Researcher: The target is a bacterial DUF6894 domain-containing protein: MPIFFIHSRRGGEIVRDVEGQELPGLEAAQAAATATVRELLADEIKHAKGPTLEAMIIADENGKELMTVRAKDILPEPLK

The starting nanobody, numbered sequentially along its chain, is: QVQLQESGGGLVQAGESLRLSCAASGGTFSINAMGWFRQAPGKEREFVASIDWNTGSPYAMDFVKGRFTISRDNSKNTLYLQMNSLKPEDTAVYYCAASRLSGDILAEEGYNYWGQGTQVTVSS

Co-folded model of the target and the binder:
Amino acid sequence: MPIFFIHSRRGGEIVRDVEGQELPGLEAAQAAATATVRELLADEIKHAKGPTLEAMIIADENGKELMTVRAKDILPEPLK
Amino acid sequence: QVQLQESGGGLVQAGESLRLSCAASGGTFSINAMGWFRQAPGKEREFVASIDWNTGSPYAMDFVKGRFTISRDNSKNTLYLQMNSLKPEDTAVYYCAASRLSGDILAEEGYNYWGQGTQVTVSS
């Protein structure tokens, strides 16, 4: 299975995923990133702390950016 | 089911402008993003710009930033690429693409539907 790296952007800074995840394809990586964005945004609302998550960036093992999941696009997001 | 038809390509001189159009038809309810790719002779197809189909939020690569503008007209189901200050390096076949995924989708693998392409040639 291909390996995807899911970085996060918060307060204009990027926190890099150094481990990566084996996932069957880009759609699966989007689903994983979307679920994580939802959890983090919900936590920010409850606690009203820190810089807001802006996006998660999905990259391949060569560092090529494949897709960006923007936090603003998650609410409301259509479910499959 | 979703069909994409590009138009507006042609031959121009460096420094001139072109506007590409892409008309979408068929089950367009399933589209959440659209974008433009290009392929120069002997090169791999590369991402140029995308737009979120629901919000209209655009994203463009740095190599075209400030020169190309992606936009949409939802009333006509049409995607546009305004190309200004064209350079010979912009010579390529330009492809319209649409995705069921949301967000900024930079990889070909994220696009489900493709047009046939339109040739843009920029002479020096």
């Amino acid at each position: 299975m291909p390996i995807f790296f899911i970085h996060s952007r918060r307060g204009g800074e990027i926190v890099r995923d150094v481990e990566g995840q084996e996932l069957p394809g880009l759609e699966a990586a989007q689903a994983a990133a979307t679920a994580t964005v939802r959890e983090l945004l919900a936590d920010e609302i409850k606690h009203a702390k820190g810089p807001t998550l802006e996006a998660m960036i999905i990259a391949d093992e060569n560092g090529k950016e494949l897709m960006t999941v923007r936090a603003k696009d998650i609410l409301p997001e259509p479910l499959k | 089911q979703v069909q994409l038809q590009e138009s507006g390509g042609g031959l121009v001189q460096a420094g001139e402008s072109l506007r590409l159009s892409c008309a979408a038809s068929g089950g367009t309810f399933s589209i959440n993003a659209m974008g433009w790719f290009r392929q120069a002779p002997g090169k791999e197809r590369e991402f140029v710009a995308s737009i979120d189909w629901n919000t209209g939020s655009p994203y463009a690569m740095d190599f075209v930033k400030g020169r190309f503008t992606i936009s949409r007209d939802n009333s006509k189901n049409t995607l546009y690429l305004q190309m200004n200050s064209l350079k010979p390096e912009d010579t390529a076949v330009y492809y319209c693409a649409a995705s069921r995924l949301s967000g900024d989708i930079l990889a070909e693998e994220g696009y489900n539907y493709w047009g046939q392409g339109t040739q843009v040639t920029v002479s020096s």

Modeller: All structures and binding effects here are computed estimates, untested by experiment.

Researcher: The first step changes the nanobody's Thr55 to Tyr in CDR2 and Leu106 to Phe in CDR3. What happens?

Modeller: Predicted affinity falls sharply. In the parent, here the starting design, Thr55 grazes target Asp73 and Leu106 makes a backbone hydrogen bond with target Leu66. The variant has no reliable pose, so the fate of those contacts is unclear.

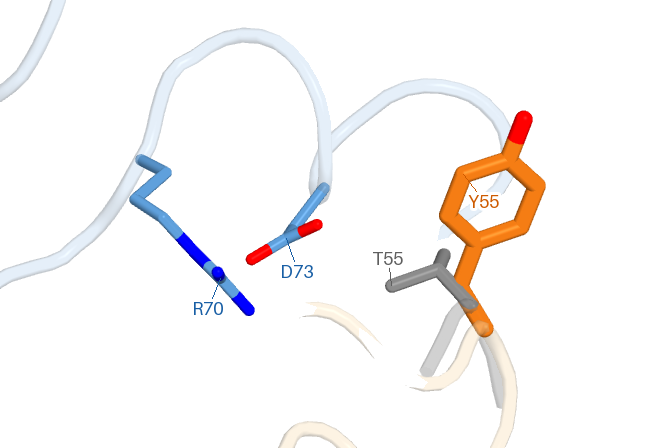
Thr55 to Tyr, overlaid on the parent's pose near target Arg70 and Asp73, with the old side chain gray, the new orange and target residues blue. In every panel, a dashed line is a polar contact in that particular model; the description keeps to bonds found in a majority of the models.

Researcher: What about Leu106 to Met with Gly110 to Leu, both in CDR3?

Modeller: This is much less likely to bind, by the model, and cannot be placed confidently. Gly110 only brushes target Leu26, but a side chain there could restrict the loop's shape. Either change may be responsible.

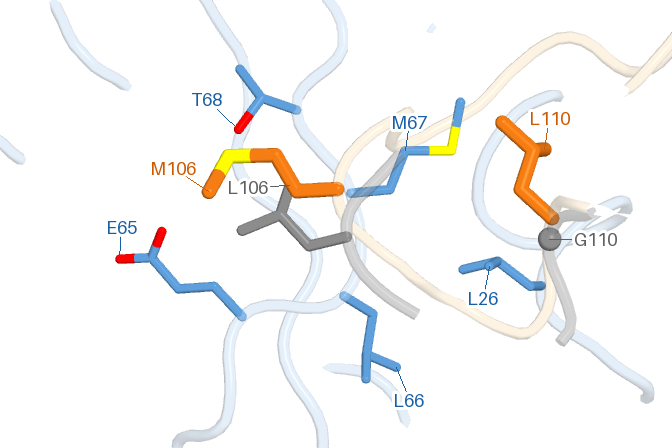
Leu106 to Met and Gly110 to Leu, overlaid on the parent's pose near target Leu26 and Leu66.

Researcher: And Asp104 to Gly in CDR3, again with Gly110 to Leu?

Modeller: It is expected to be a weaker binder, with an uncertain pose. Asp104 pairs its backbone with target Thr68, and its side chain lies against target Arg70 in a salt bridge. Glycine removes that side chain and may loosen the loop.

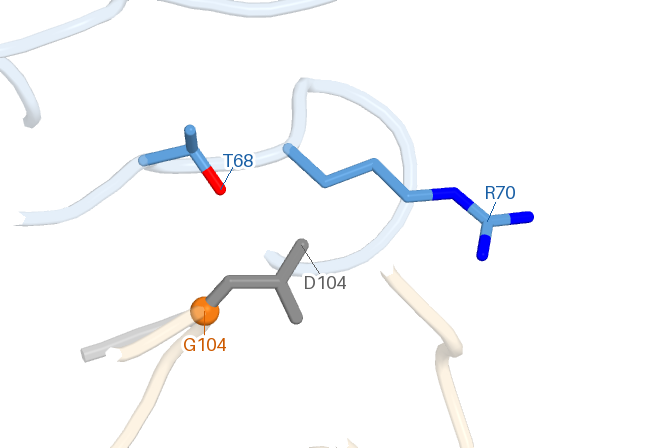
Asp104 to Gly, with target Thr68 and Arg70.

Researcher: How about Gly103 to Arg and Asp104 to Asn?

Modeller: Predicted affinity falls, and no clear pose emerges. Asparagine keeps aspartate's shape without the charge for the salt bridge. Arginine adds bulk and positive charge where Gly103 only skims target Thr68.

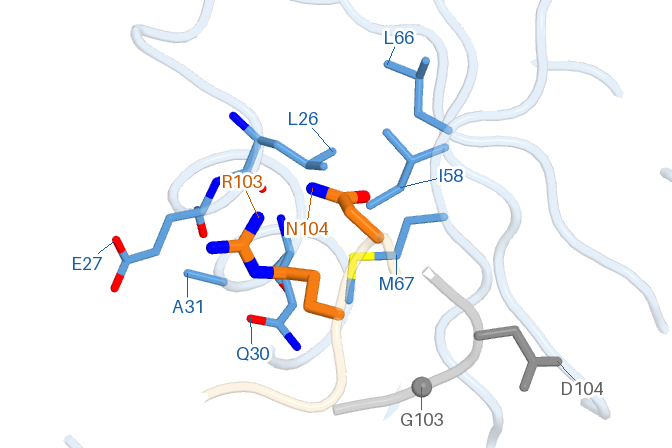
Gly103 to Arg and Asp104 to Asn, overlaid on the parent's pose near target Gln30, Leu66 and Met67.

Researcher: Next is Leu101 to Thr in CDR3, with Gly110 to Phe.

Modeller: The model makes binding far less likely and settles on no pose. Leu101 rests against target Glu27 and Gln30 in a helix and Met67 in a strand. Shorter, more polar threonine may bridge them poorly, though the ring at 110 could also matter.

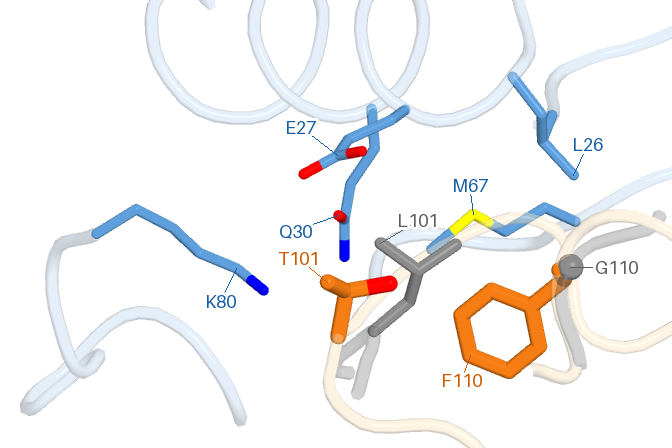
Leu101 to Thr and Gly110 to Phe, overlaid on the parent's pose near target Leu26, Gln30 and Met67.

Researcher: What of Ser57 to Arg in CDR2, with Leu101 to Asn?

Modeller: A weaker binder is expected, again without a dependable pose. Ser57 hydrogen-bonds to target Arg70 and Lys72, whose positive charges might repel arginine. Asparagine also takes away Leu101's hydrophobic surface.

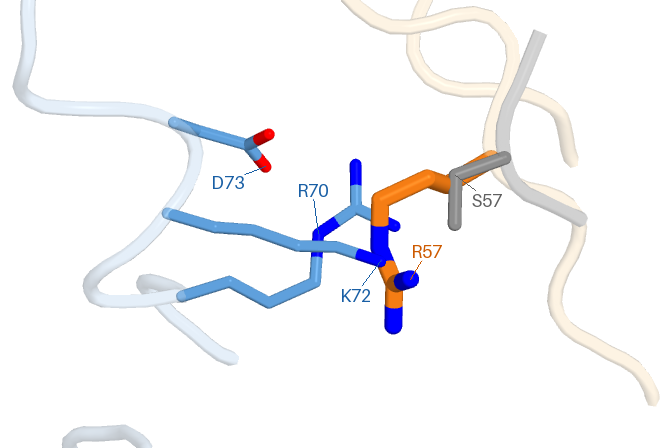
Ser57 to Arg, overlaid on the parent's pose near target Arg70, Lys72 and Asp73.

Researcher: Now Thr55 to Tyr, Asp104 to Val and Leu106 to Phe together?

Modeller: Predicted affinity rises, and this becomes the parent. Val104 gives up the salt bridge but still lies against target Arg70 and pairs with Thr68. Phe106 keeps the backbone bond to target Leu66 and spreads over Glu65, Leu66 and Met67, while Tyr55 finds no lasting contact. Ser57 and Pro58 gain backbone bonds to target Arg70, and Ser57 also bonds to Asp73. Meanwhile Leu101 leaves target Gln30 and Met67, and Ser102 loses its backbone bond to Gln30.

Only Val104 separates this from the first step, so it makes the difference in this combination. Valine favors extended backbones and may steady the pairing with the target's strand.

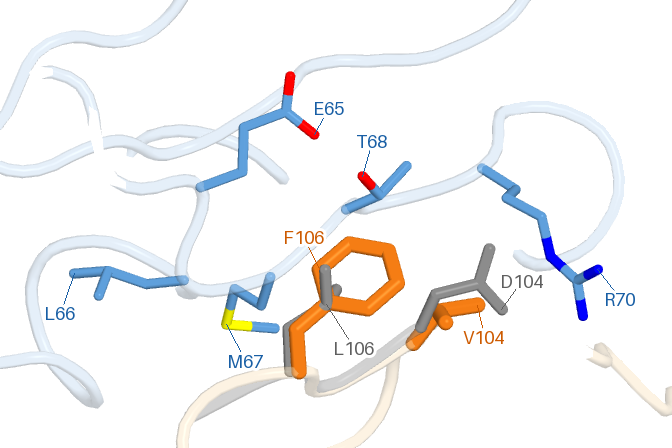
Leu106 to Phe and Asp104 to Val, along target Glu65 to Thr68 and Arg70.

Researcher: From there, Val104 to Leu, Ile105 to Val and Phe106 back to Leu?

Modeller: Binding becomes less likely, by the model. Leu104 leans on target Thr68 instead of Arg70, Val105 hardly reaches Met67, where isoleucine nestled, and Leu106 covers only Glu65. Both backbone bonds to the strand survive, suggesting that side-chain coverage matters too. Tyr55 gains target Asp73, but Pro58 loses its bond to Arg70.

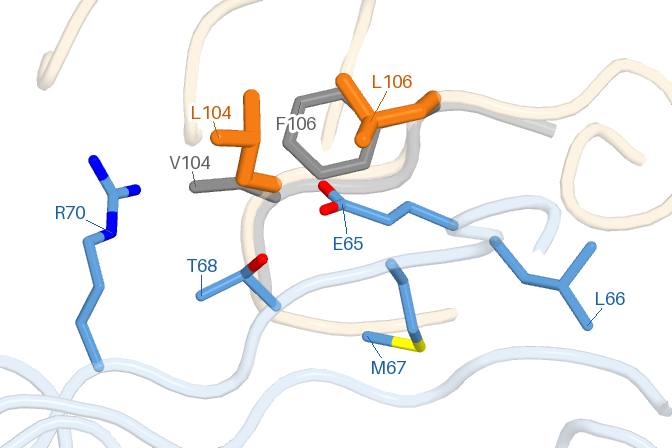
Phe106 to Leu and Val104 to Leu, beside target Glu65, Met67, Thr68 and Arg70.

Researcher: What about Ser102 to Leu with Ile105 to Val?

Modeller: This is expected to be a stronger binder, and both changes carry forward. Ser102 had little contact, whereas Leu102 reaches hydrophobic target Ile74 and restores the backbone bond to Gln30. Val105 holds target Met67, and Leu101 regains it. Added nonpolar burial is a plausible reason, though neither change is isolated.

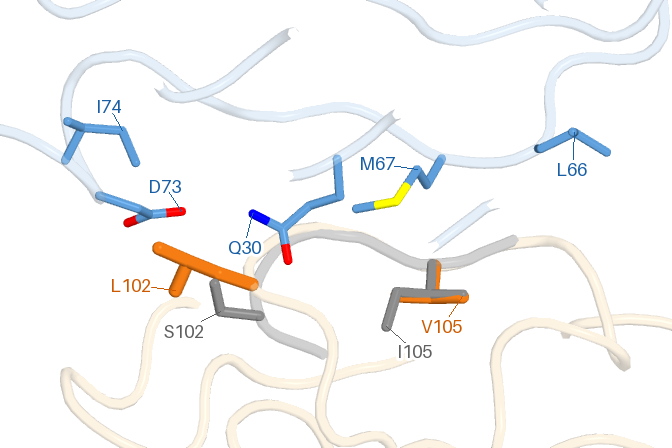
Ser102 to Leu and Ile105 to Val, with target Gln30, Met67 and Ile74.

Researcher: Then Leu102 to Gln and Val105 to Leu?

Modeller: Predicted affinity drops steeply. Polar Gln102 loses both target Ile74 and the bond to Gln30. Leu105 still meets target Met67, but Leu101 no longer does. Phe106 adds target Thr68, apparently too little to compensate.

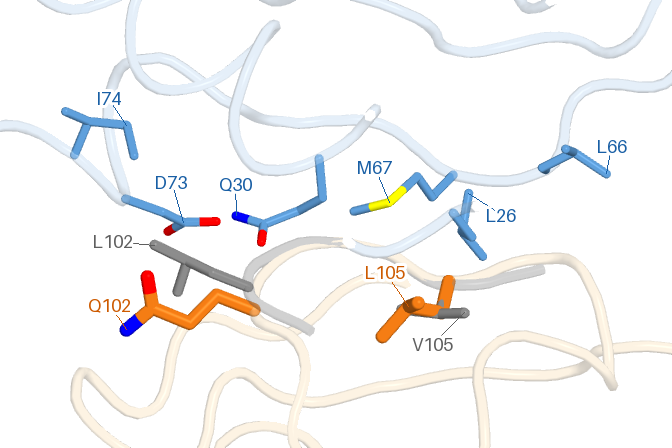
Leu102 to Gln and Val105 to Leu, with target Gln30, Met67 and Ile74.

Researcher: How do Ser57 to Leu, Val105 to Ser and Gly110 to Ser fare?

Modeller: They give a much weaker expected binder with no trustworthy pose. Serine at 105 removes a nonpolar partner for target Met67, and leucine may crowd the spot where Ser57's backbone bonds to target Arg70. With Gly110 also replaced, the cause stays open.

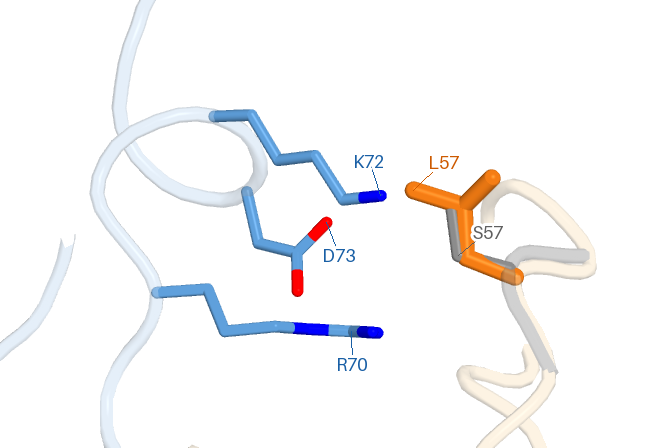
Ser57 to Leu, overlaid on the parent's pose near target Arg70, Lys72 and Asp73.

Researcher: And Leu102 to Pro, Val104 to Leu and Phe106 to Tyr?

Modeller: The model finds this less likely to bind. Pro102 touches target Gln30 but loses the backbone bond and Ile74, and Leu104 again leaves Arg70. Those losses may outweigh Tyr106's added contact and hydrogen bond with target Thr68, and Tyr55's contact with Asp73. Ser57 now bonds to target Arg70 without using the backbone.

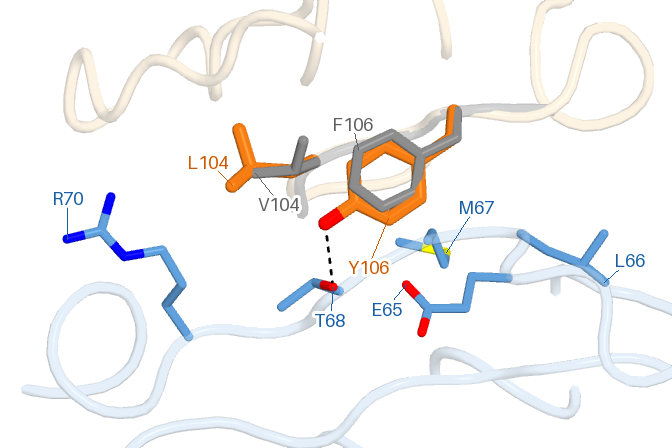
Phe106 to Tyr and Val104 to Leu, beside target Met67, Thr68 and Arg70.

Researcher: What about Ser57 to Gln, Leu102 to Pro and Gly110 to Glu?

Modeller: Predicted affinity falls a long way, leaving the pose unresolved. Proline lacks a backbone NH and stiffens the loop where Leu102 bonds to target Gln30. The longer side chains at 57 and 110 may contribute as well.

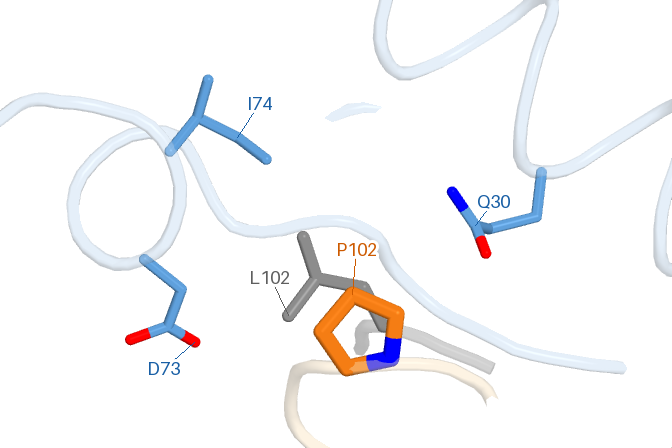
Leu102 to Pro, overlaid on the parent's pose near target Gln30, Asp73 and Ile74.

Researcher: Gly103 to Trp with Val105 to Met?

Modeller: It is far less likely to bind, by the model, with no convincing placement. Gly103 sits lightly by target Met67 and Thr68, where tryptophan may not fit. Flexible methionine also replaces compact, strand-favoring valine against Met67.

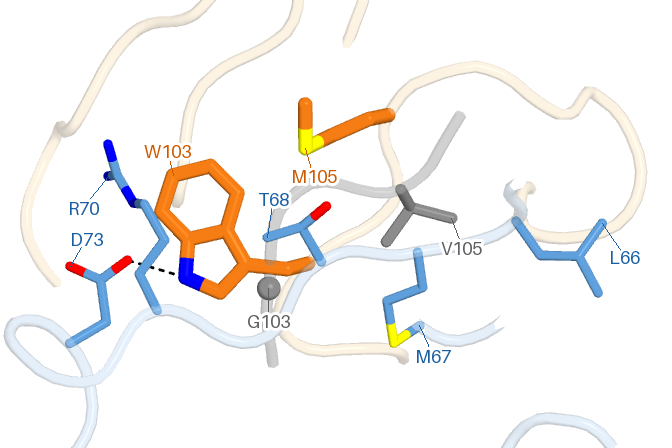
Gly103 to Trp and Val105 to Met, near target Met67, Thr68 and Arg70.

Researcher: What do Tyr55 to Trp and Leu101 to Ile do?

Modeller: Expected binding weakens. Trp55 settles on target Pro76 and Glu77, in a region tyrosine only brushed, and Ile101 adds Gln30 to its contacts with target Leu26, Glu27 and Met67. However, neighboring Leu102 loses target Ile74 and its bond to Gln30, which may cost more.

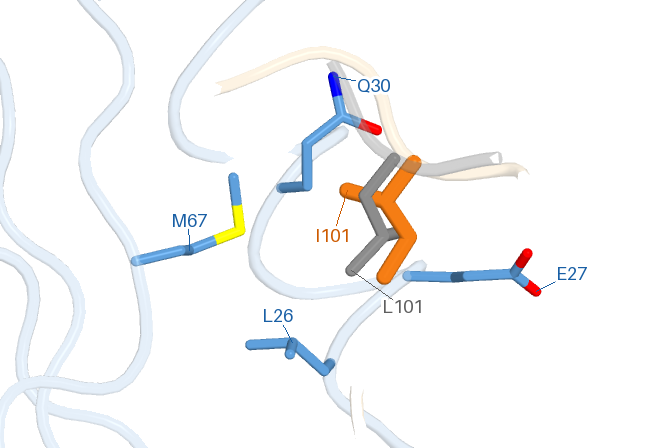
Leu101 to Ile, with target Leu26, Glu27, Gln30 and Met67.

Researcher: And Gly103 to Arg with Phe106 to Asp?

Modeller: Predicted affinity falls heavily, and the pose is uncertain. Aspartate replaces the ring covering target Leu66 and Met67 with a negative charge near Glu65, a likely mismatch. Arginine may also crowd position 103.

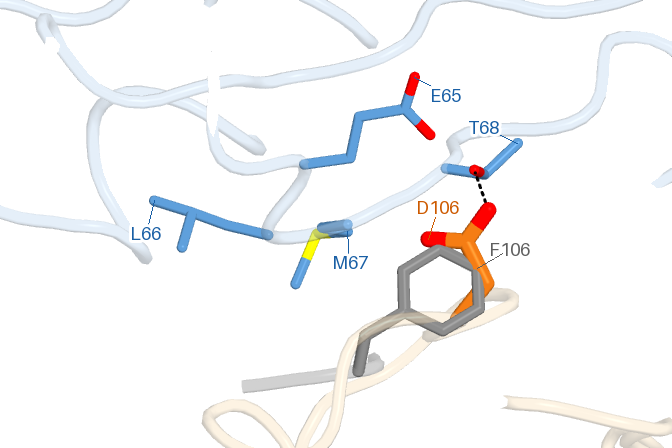
Phe106 to Asp, beside target Glu65, Leu66, Met67 and Thr68.

Researcher: How about Ser57 to Ala with Ala107 to Ile in CDR3?

Modeller: A stronger binder is expected, and both changes stay. Ala57 keeps the backbone bond to target Arg70, which needs no hydroxyl, and rests against Lys72. Ile107 loses alanine's backbone bond to target Leu66 but touches both Leu66 and Leu26. Tyr55 now lies on target Asp73, Ile74 and Leu75. Broader nonpolar contact may explain the gain, though credit cannot be divided.

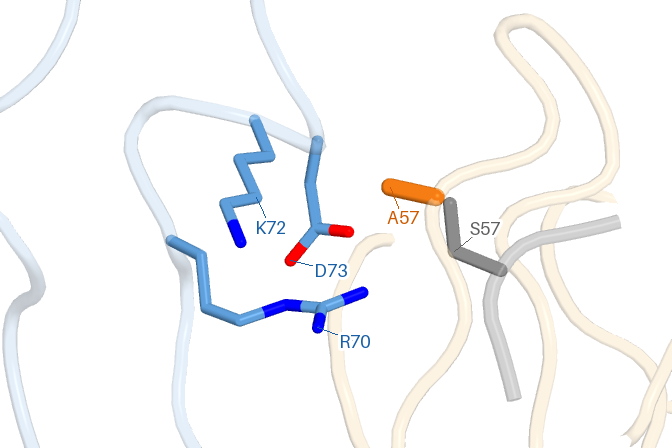
Ser57 to Ala, with target Arg70, Lys72 and Asp73.

Researcher: Which design is best overall?

Modeller: That one, with a confident modelled interface and predicted binding far above the start. It carries Tyr55, Ala57, Leu102, Val104, Val105, Phe106 and Ile107: QVQLQESGGGLVQAGESLRLSCAASGGTFSINAMGWFRQAPGKEREFVASIDWNYGAPYAMDFVKGRFTISRDNSKNTLYLQMNSLKPEDTAVYYCAASRLLGVVFIEEGYNYWGQGTQVTVSS

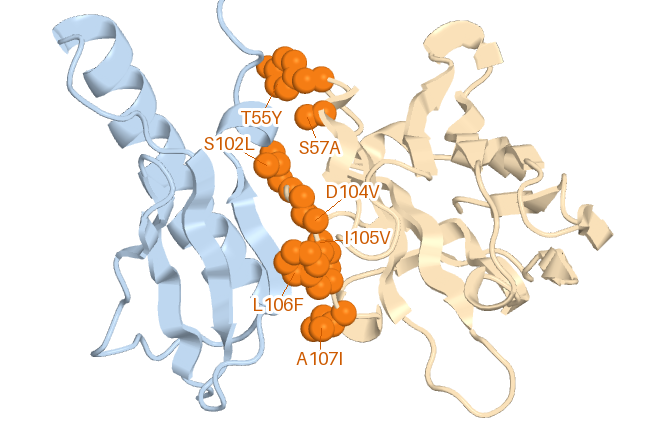
The final complex, with the target pale blue, the nanobody pale orange and side chains that differ from the start as orange spheres.

Researcher: So what does this target want from a binder?

Modeller: The predictions favor a hydrophobic CDR3 that pairs its backbone with the target's strand, 104 to Thr68 and 106 to Leu66. Along it, they favor valine at 104 against target Arg70, a branched nonpolar residue at 105 on Met67, phenylalanine at 106 over Glu65 to Met67, and isoleucine at 107 between Leu26 and Leu66. Leucines at 101 and 102 tie in the target's helices, with 102 bonding to Gln30 and reaching Ile74. In CDR2, they favor a small residue at 57, backbone bonds from 57 and 58 to target Arg70, and tyrosine at 55 across Asp73 to Pro76.

They argue against polar replacements at 101, 102, 105 and 106, proline at 102, long side chains at 57, and replacing Gly103 or Gly110. Each of those comes with other changes, so these cautions are inferences.